The target was a cupin domain-containing protein from Mycobacteriaceae: MTETVSTPNAGRSWLAQLLSGQPHQVIANAGQPYLLRHFLIKPNRFCNIYFHRFIGSDDPTPHDHPWSFISICLRGSYLELDNIGRARRRTAGSVVFRPATWRHSVQLERTTDERGAAEKPCSTVIITGPHRRTWGFWCAGERFVPWQQFGPGGCGEPTAPPATTIPTRLNGA

The starting binder was a 72-residue miniprotein: MDKKEKKEFFKQLENGFAIMYLFFYKNFPDELDDAEIERIFERIMRAALKNFPGFSDEEVEKILKKVLKKLQ

Here is the predicted structure of the unmutated complex.
């Protein structure tokens, strides 16, 4: 259906949840969980550190971010697809810096075994800078859909034009 | 970043690394071995300190020694 974010054990403190080993957020697409997110520091607006366990792929529609970030691949590998579909393979040990306006999609690589084809899990650490902007998905024709509105049709036709405050050249650089 | 943001960024990053190290050690010991965890955490800290606030290599080394000492 849509991307949803759930907060397991929401009544628990940040630290208690972290030490339990359970994620602080579970991100799902059409009801299927694909990203487990652990907050490695208490959430704040200056710097966050997330431990990400990808158990499925992002929606293929490229998205941008509310902050600049560093992504470090700890285990496994993934393909980072950019706004035009060009893939960059990231493996354990890879370190990349991306500006907030970078549009991408994370796709897990597939393996075939006796049980059939399956996506291989991957884990990363994300280090963010300060929160600067809203973010969302970039559909065909440079149409921006805020993440809150990226609904059941994915890039289905929004009722308003893409009059967002987050173009690729937000700061005029 | 302005000076206030750099100070807060560093404070959060330093606190996060100590807890992140304990998290991996406690919850995912099979995810990485001990030497690999230490190398990755040093790489994370170097990348963050050099890319966001722009600390020099000497400043980064001093900070890393301080953080790693706290983990022992």
């Amino acid at each position: 259906m849509t991307e949803t974010v759930s907060t397991p054990n929401a009544g628990r403190s940040w630290l208690a949840q972290l030490l339990s080993g359970q994620p602080h957020q579970v991100i799902a697409n059409a009801g299927q969980p694909y990203l487990l997110r652990h907050f490695l520091i208490k959430p704040n607006r200056f710097c966050n550190i997330y431990f990400h366990r990808f158990i499925g792929s992002d929606d293929p529609t490229p998205h941008d971010h509310p902050w600049s970030f560093i992504s470090i691949c700890l285990r496994g590998s993934y393909l980072e697809l950019d706004n035009i579909g060009r893939a960059r393979r990231r493996t354990a040990g890879s370190v990349v810096f991306r500006p907030a306006t970078w549009r991408h999609s994370v796709q897990l690589e597939r393996t075939t075994d006796e049980r059939g084809a399956a996506e291989k899990p991957c884990s990363t650490v994300i280090i963010t800078g300060p929160h600067r902007r809203t973010w969302g998905f970039w559909c065909a024709g440079e149409r921006f859909v805020p993440w809150q509105q990226f609904g059941p049709g994915g890039c289905g036709e929004p009722t308003a034009p893409p009059a967002t405050t987050i173009p690729t050249r937000l700061n005029g650089a | 970043m302005d000076k206030k943001e750099k100070k807060e960024f560093f404070k959060q990053l330093e606190n996060g690394f100590a807890i992140m190290y304990l998290f991996f050690y406690k919850n995912f010991p099979d995810e990485l071995d001990d030497a690999e965890i230490e190398r990755i955490f040093e790489r994370i800290m170097r990348a963050a300190l050099k890319n966001f606030p722009g600390f020099s290599d000497e400043e980064v080394e001093k900070i890393l020694k301080k953080v790693l000492k706290k983990l022992q």

The site was a largely hydrophobic strand surface, including the target's Ile49, Phe51, Ile70, Leu74, Val125 and Ile127, bordered by loops and by a helix bearing Trp14 and Leu18. The binder laid two helices across it. All structures and binding effects here were computational predictions, and none was measured in a laboratory. Each round mutated the parent sequence, meaning the best design so far, and was compared with it.

Predicted affinity for the E5K+E36Y variant stayed about the same. In the binder's first helix, Lys5 kept Glu5's contact with the target's Phe46 but lost its salt bridge to Arg132, suggesting that this bridge was dispensable. Position 36, in the second helix, made no steady contact as either residue. The parent was kept.

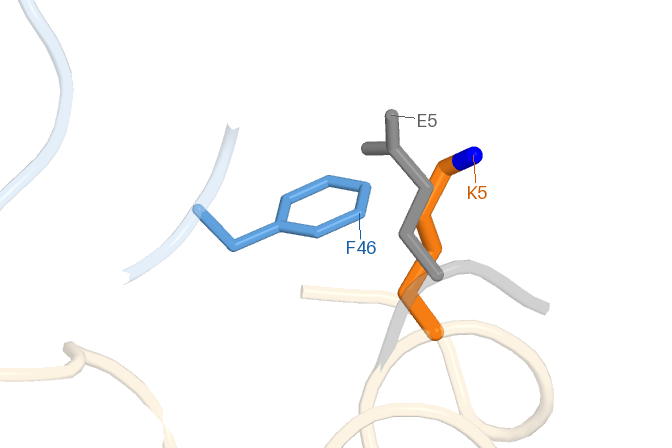
E5K beside the target's Phe46, with the old side chain gray, the new one orange and target residues blue. Here and below, any dashes link polar atoms that lie close in one sampled model; the text follows the consensus of the predictions, so the two can differ.

The M1L+L13E variant, modelled with the target, was seemingly a far weaker binder and was dropped. The binder's terminal Met1 had rested on the target's Pro130, and its first-helix Leu13 on Cys47. The variant could not be placed reliably. Burying glutamate's charge was a plausible cost, though M1L may have contributed.

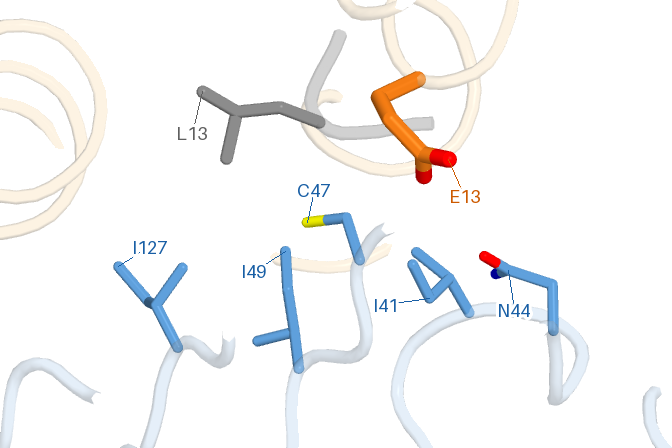
L13E among the target's Ile41, Asn44, Cys47, Ile49 and Ile127.

Q12L+F23Y appeared highly detrimental to predicted binding and was discarded. In the first helix, Gln12 had hydrogen-bonded to the target's Asn44, while Phe23 nestled among Leu18, His38, Leu40 and Phe51. No dependable binding mode emerged. Leucine cannot make that hydrogen bond, and tyrosine brings a hydroxyl to a mostly greasy pocket, so either could have been responsible.

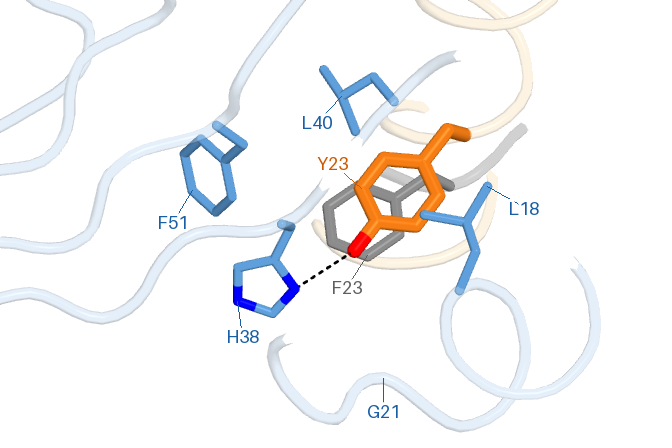
F23Y with the target's Leu18, Gly21, His38, Leu40 and Phe51.

The short version for M1E+L32Q: much worse predicted binding, so the parent stood. Both mutations made hydrophobic loop residues polar, and the binder's placement became uncertain. Met1 had touched the target's Pro130, whereas Leu32 had no steady target contact and perhaps supported the binder's own fold.

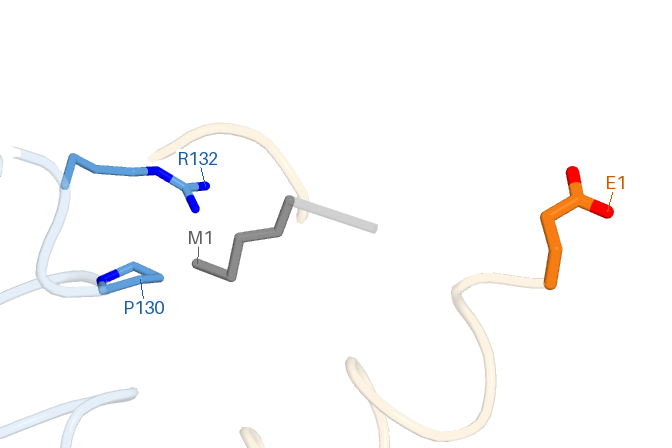
M1E near the target's Pro130 and Arg132.

Predicted affinity for the G16D+L32F variant went up, and it became the parent sequence. In the first helix, Gly16 had only grazed the target; Asp16 reached the target's Trp14 and Ile41 and hydrogen-bonded to the Lys42 backbone. In the loop between the helices, Phe32 reached Leu74 and Arg75, offering a broad ring to their aliphatic portions. Either gain could have helped.

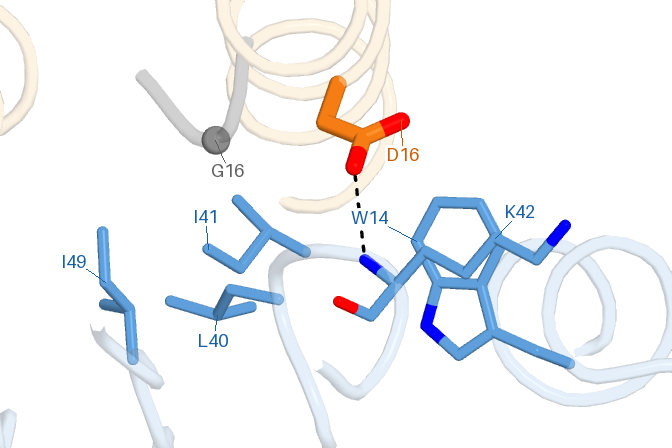
G16D with the target's Trp14, Leu40, Ile41, Lys42 and Ile49.

In the modelled complex, D16E+E31K was seemingly a much weaker binder, and it was set aside. The longer Glu16 kept the hydrogen bond to the target's Lys42 but left Trp14. Loop residue 31 kept its backbone hydrogen bond to Arg75, although lysine might be repelled by that arginine. These modest contact changes did not explain so large a drop.

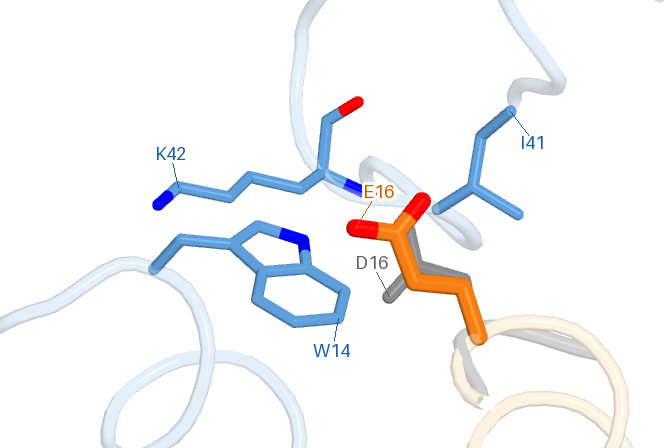
D16E beside the target's Trp14, Ile41 and Lys42.

F28Q+N51G appeared beneficial to predicted binding, and both loop mutations were carried forward. Phe28 had lain against the target's Phe51 and Arg53; Gln28 made no steady contact, and the binder's Pro29 met Phe51 instead. Gly51 only brushed Ile70, which Asn51 had leaned on. Since both positions lost contact, the benefit may have come from letting the loops settle differently.

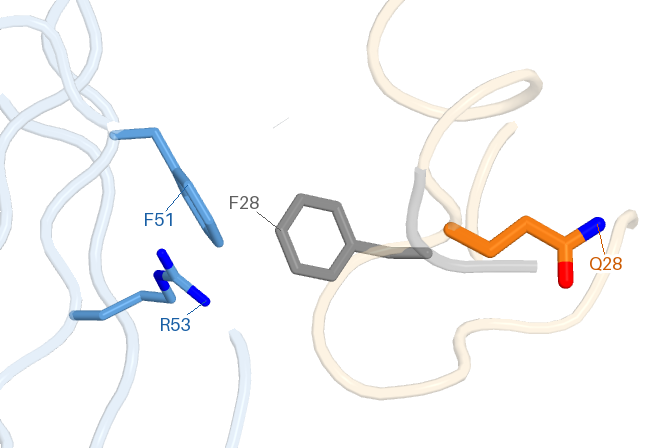
F28Q near the target's Phe51 and Arg53.

For N27L+A48F, the prediction was far worse binding, and neither mutation was kept. At the end of the first helix, residue 27 exchanged the target's Gly21 for Leu19. In the second, Ala48 had fitted against Ile49 and Ile127, and Phe48 also reached Ile41 and Cys47. Meanwhile the binder's Phe9, Asp16 and Ile19 lost contacts, suggesting that the large ring crowded the first helix.

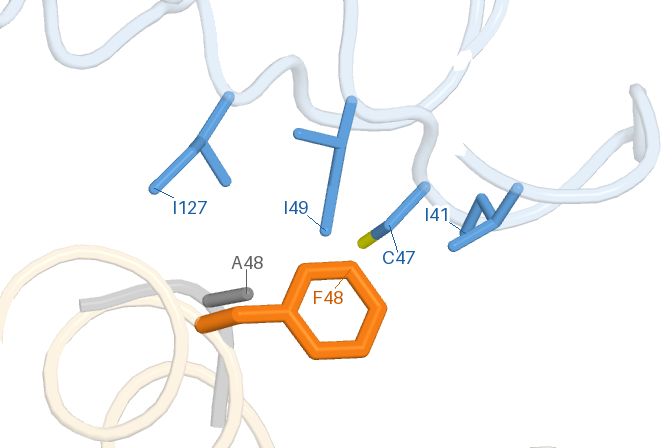
A48F among the target's Ile41, Cys47, Ile49 and Ile127.

Predicted affinity for the D16G+P53L variant fell sharply, leaving the parent in place. Gly16 gave up the hydrogen bond to the target's Lys42. In the loop after the second helix, Pro53 had touched Cys47, and Leu53 added Phe46. The binder shifted, and its Phe9 left Cys47. Losing proline's rigidity may have mattered, but this round could not separate the mutations.

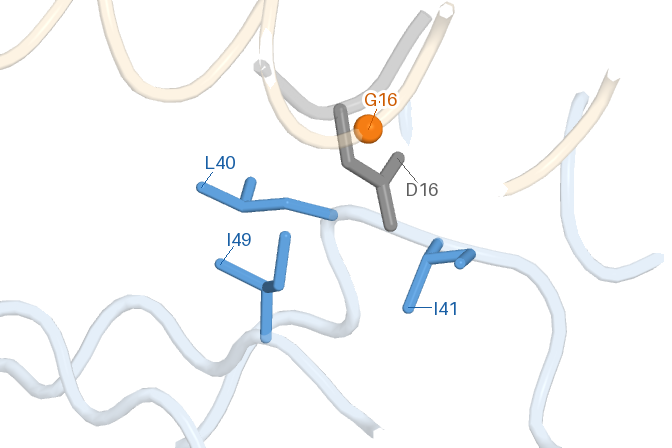
D16G with the target's Leu40, Ile41 and Ile49.

The F9R+L22K variant was modelled as a far weaker binder and was rejected. In the first helix, Phe9 had covered the target's Phe46 and Cys47, while Leu22 skimmed Leu19. No convincing complex formed, perhaps because charged side chains suited these nonpolar neighbours poorly.

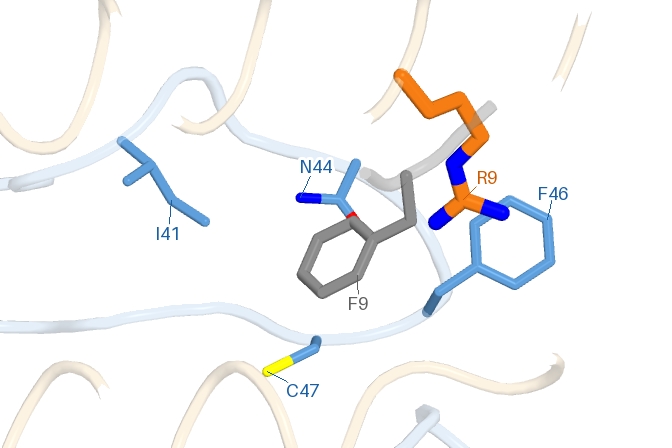
F9R near the target's Ile41, Asn44, Phe46 and Cys47.

F9N+F24E appeared severely detrimental to predicted binding and went no further. It removed the first-helix rings that lay against the target's Phe46 and Cys47 (Phe9) and Leu40 (Phe24), and the binder had no reliable position. Both polar replacements for Phe9 had now fared badly, consistent with a need for hydrophobic bulk, though neither was tested alone.

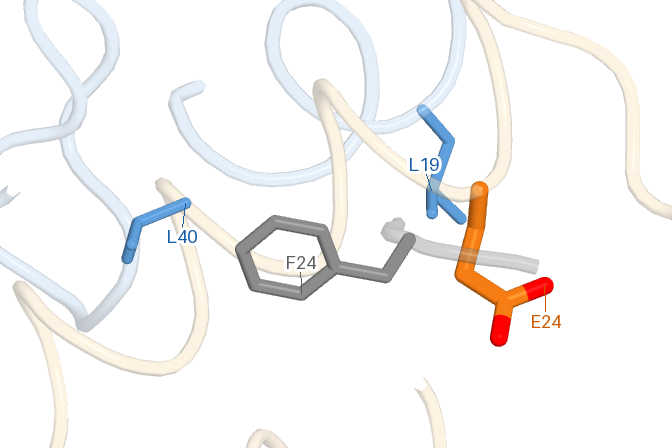
F24E beside the target's Leu19 and Leu40.

The short version for F23I+F52T: a steep loss of predicted binding, with the parent retained. The binder's Phe23 had filled the pocket by the target's Leu18 and Phe51, and its loop residue Phe52 had spanned Ser68 to Ile70, Phe97 and Ile127 to Gly129. The variant's docking was uncertain, possibly because smaller, branched side chains left these hollows underfilled.

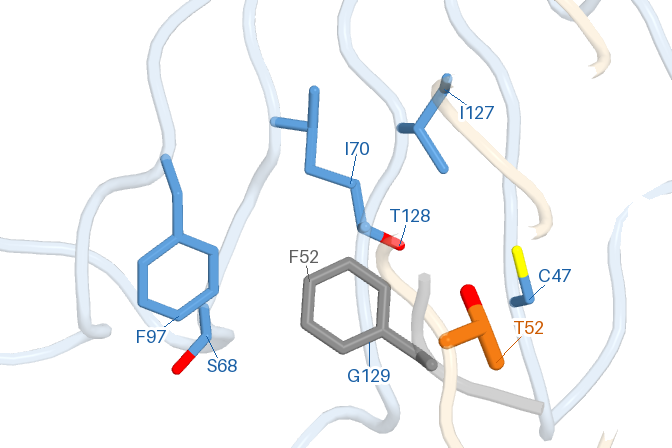
F52T with the target's Ser68, Ile70, Phe97, Ile127, Thr128 and Gly129.

Predicted affinity for the M20Q+K26E variant dropped steeply, and it was not adopted. In the first helix, Met20 had pressed against the target's Leu40, and Lys26 against Leu19. No trustworthy arrangement was found. Glutamine's amide and glutamate's shorter, charged side chain probably made poorer partners for these leucines.

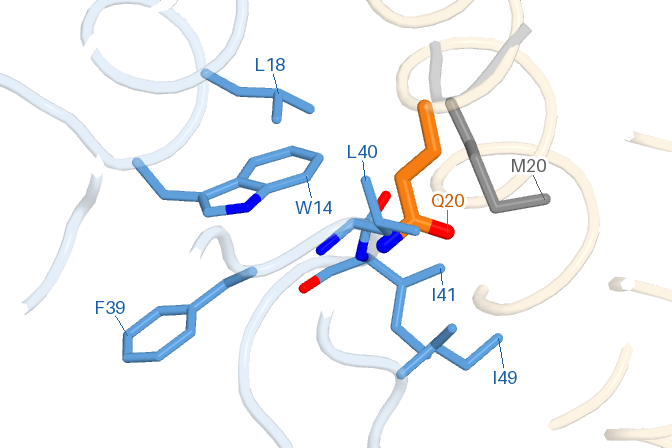
M20Q among the target's Trp14, Leu18, Leu40, Ile41 and Ile49.

Modelled with the target, D16G+R43T was seemingly a stronger binder, and it became the parent sequence. In the second helix, Arg43 had hydrogen-bonded to the target's Gly93 backbone; Thr43 instead sat against Ile72, a reasonable partner for its methyl group. Gly16 again lost the Lys42 hydrogen bond, while the binder's Glu5 regained its bridge to Arg132. Asp16 was thus not essential, which cast suspicion on P53L for the earlier drop.

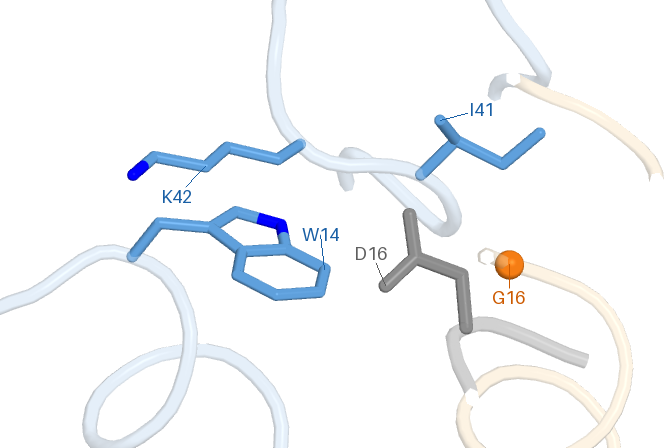
D16G near the target's Trp14, Ile41 and Lys42.

E5M+F52Y appeared strongly detrimental to predicted binding and was discarded. Met5 traded the target's Pro130 and Arg132 for Phe46. Tyr52 gained hydrogen bonds to Ser68 and the Phe69 backbone but lost contact with Ile70 and Phe97. Because losing Glu5's bridge had been tolerated before, the likelier cause was the hydroxyl drawing the ring off its hydrophobic seat.

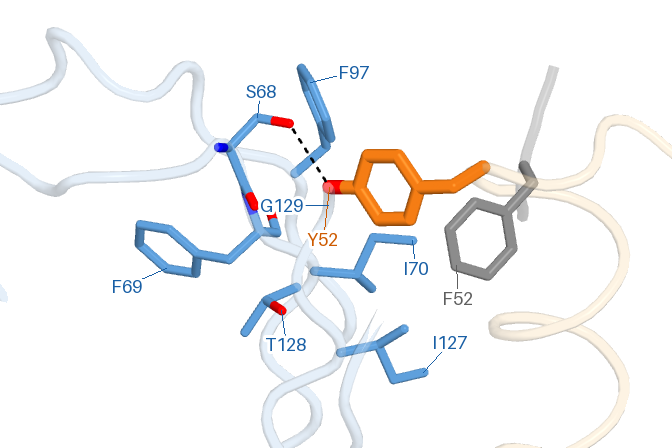
F52Y with the target's Ser68, Phe69, Ile70, Phe97 and Ile127.

For E8Q+D34E, the prediction was essentially no change, and the parent stayed. In the first helix, Gln8 touched the target's Phe46 just as Glu8 had, suggesting that charge mattered little there. Second-helix residue 34 had no steady target contact before or after.

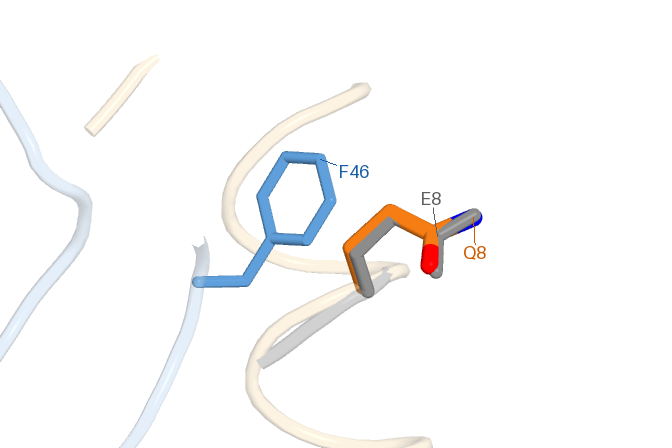
E8Q beside the target's Phe46.

The best design carried F28Q+L32F+R43T+N51G, with position 16 back at glycine. Its interface was modelled with confidence, and its predicted binding was far better than the start's: MDKKEKKEFFKQLENGFAIMYLFFYKNQPDEFDDAEIERIFETIMRAALKGFPGFSDEEVEKILKKVLKKLQ

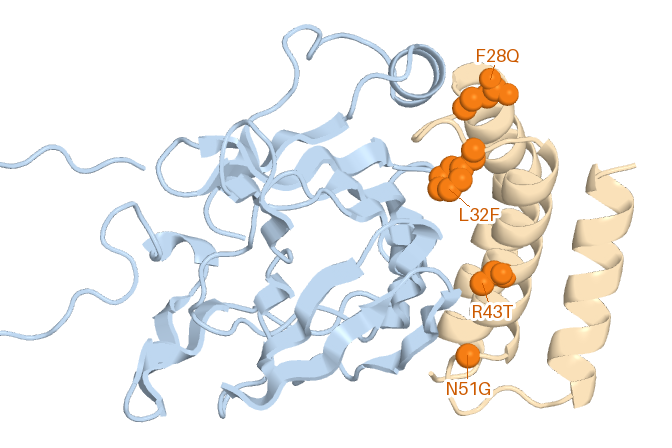
The whole final complex, target pale blue and binder pale orange, with side chains that differ from the start as orange spheres.

Overall, the predictions favored close hydrophobic coverage, although paired mutations left individual contributions uncertain. The binder's Phe23, by the target's Leu18 and Phe51, and its Phe52, by Ile70 and Phe97, seemed to need plain aromatic rings. Nonpolar binder residues also suited the target's Cys47 (Phe9 and Leu13), Leu40 (Met20 and Phe24) and Leu74 (Phe32). Compact side chains were favored at binder positions 43 and 48, facing Ile72 and Ile127, along with glycine at 51 and proline at 53.

Polar contacts belonged at the rim, where the binder's Gln12 met the target's Asn44, and its Asp30 and Glu36 paired with Arg53 and Arg75. The predictions argued against burying charge, shrinking or hydroxylating the anchoring rings, and adding bulk at position 48. Extra contacts alone did not reliably improve predicted binding to this target.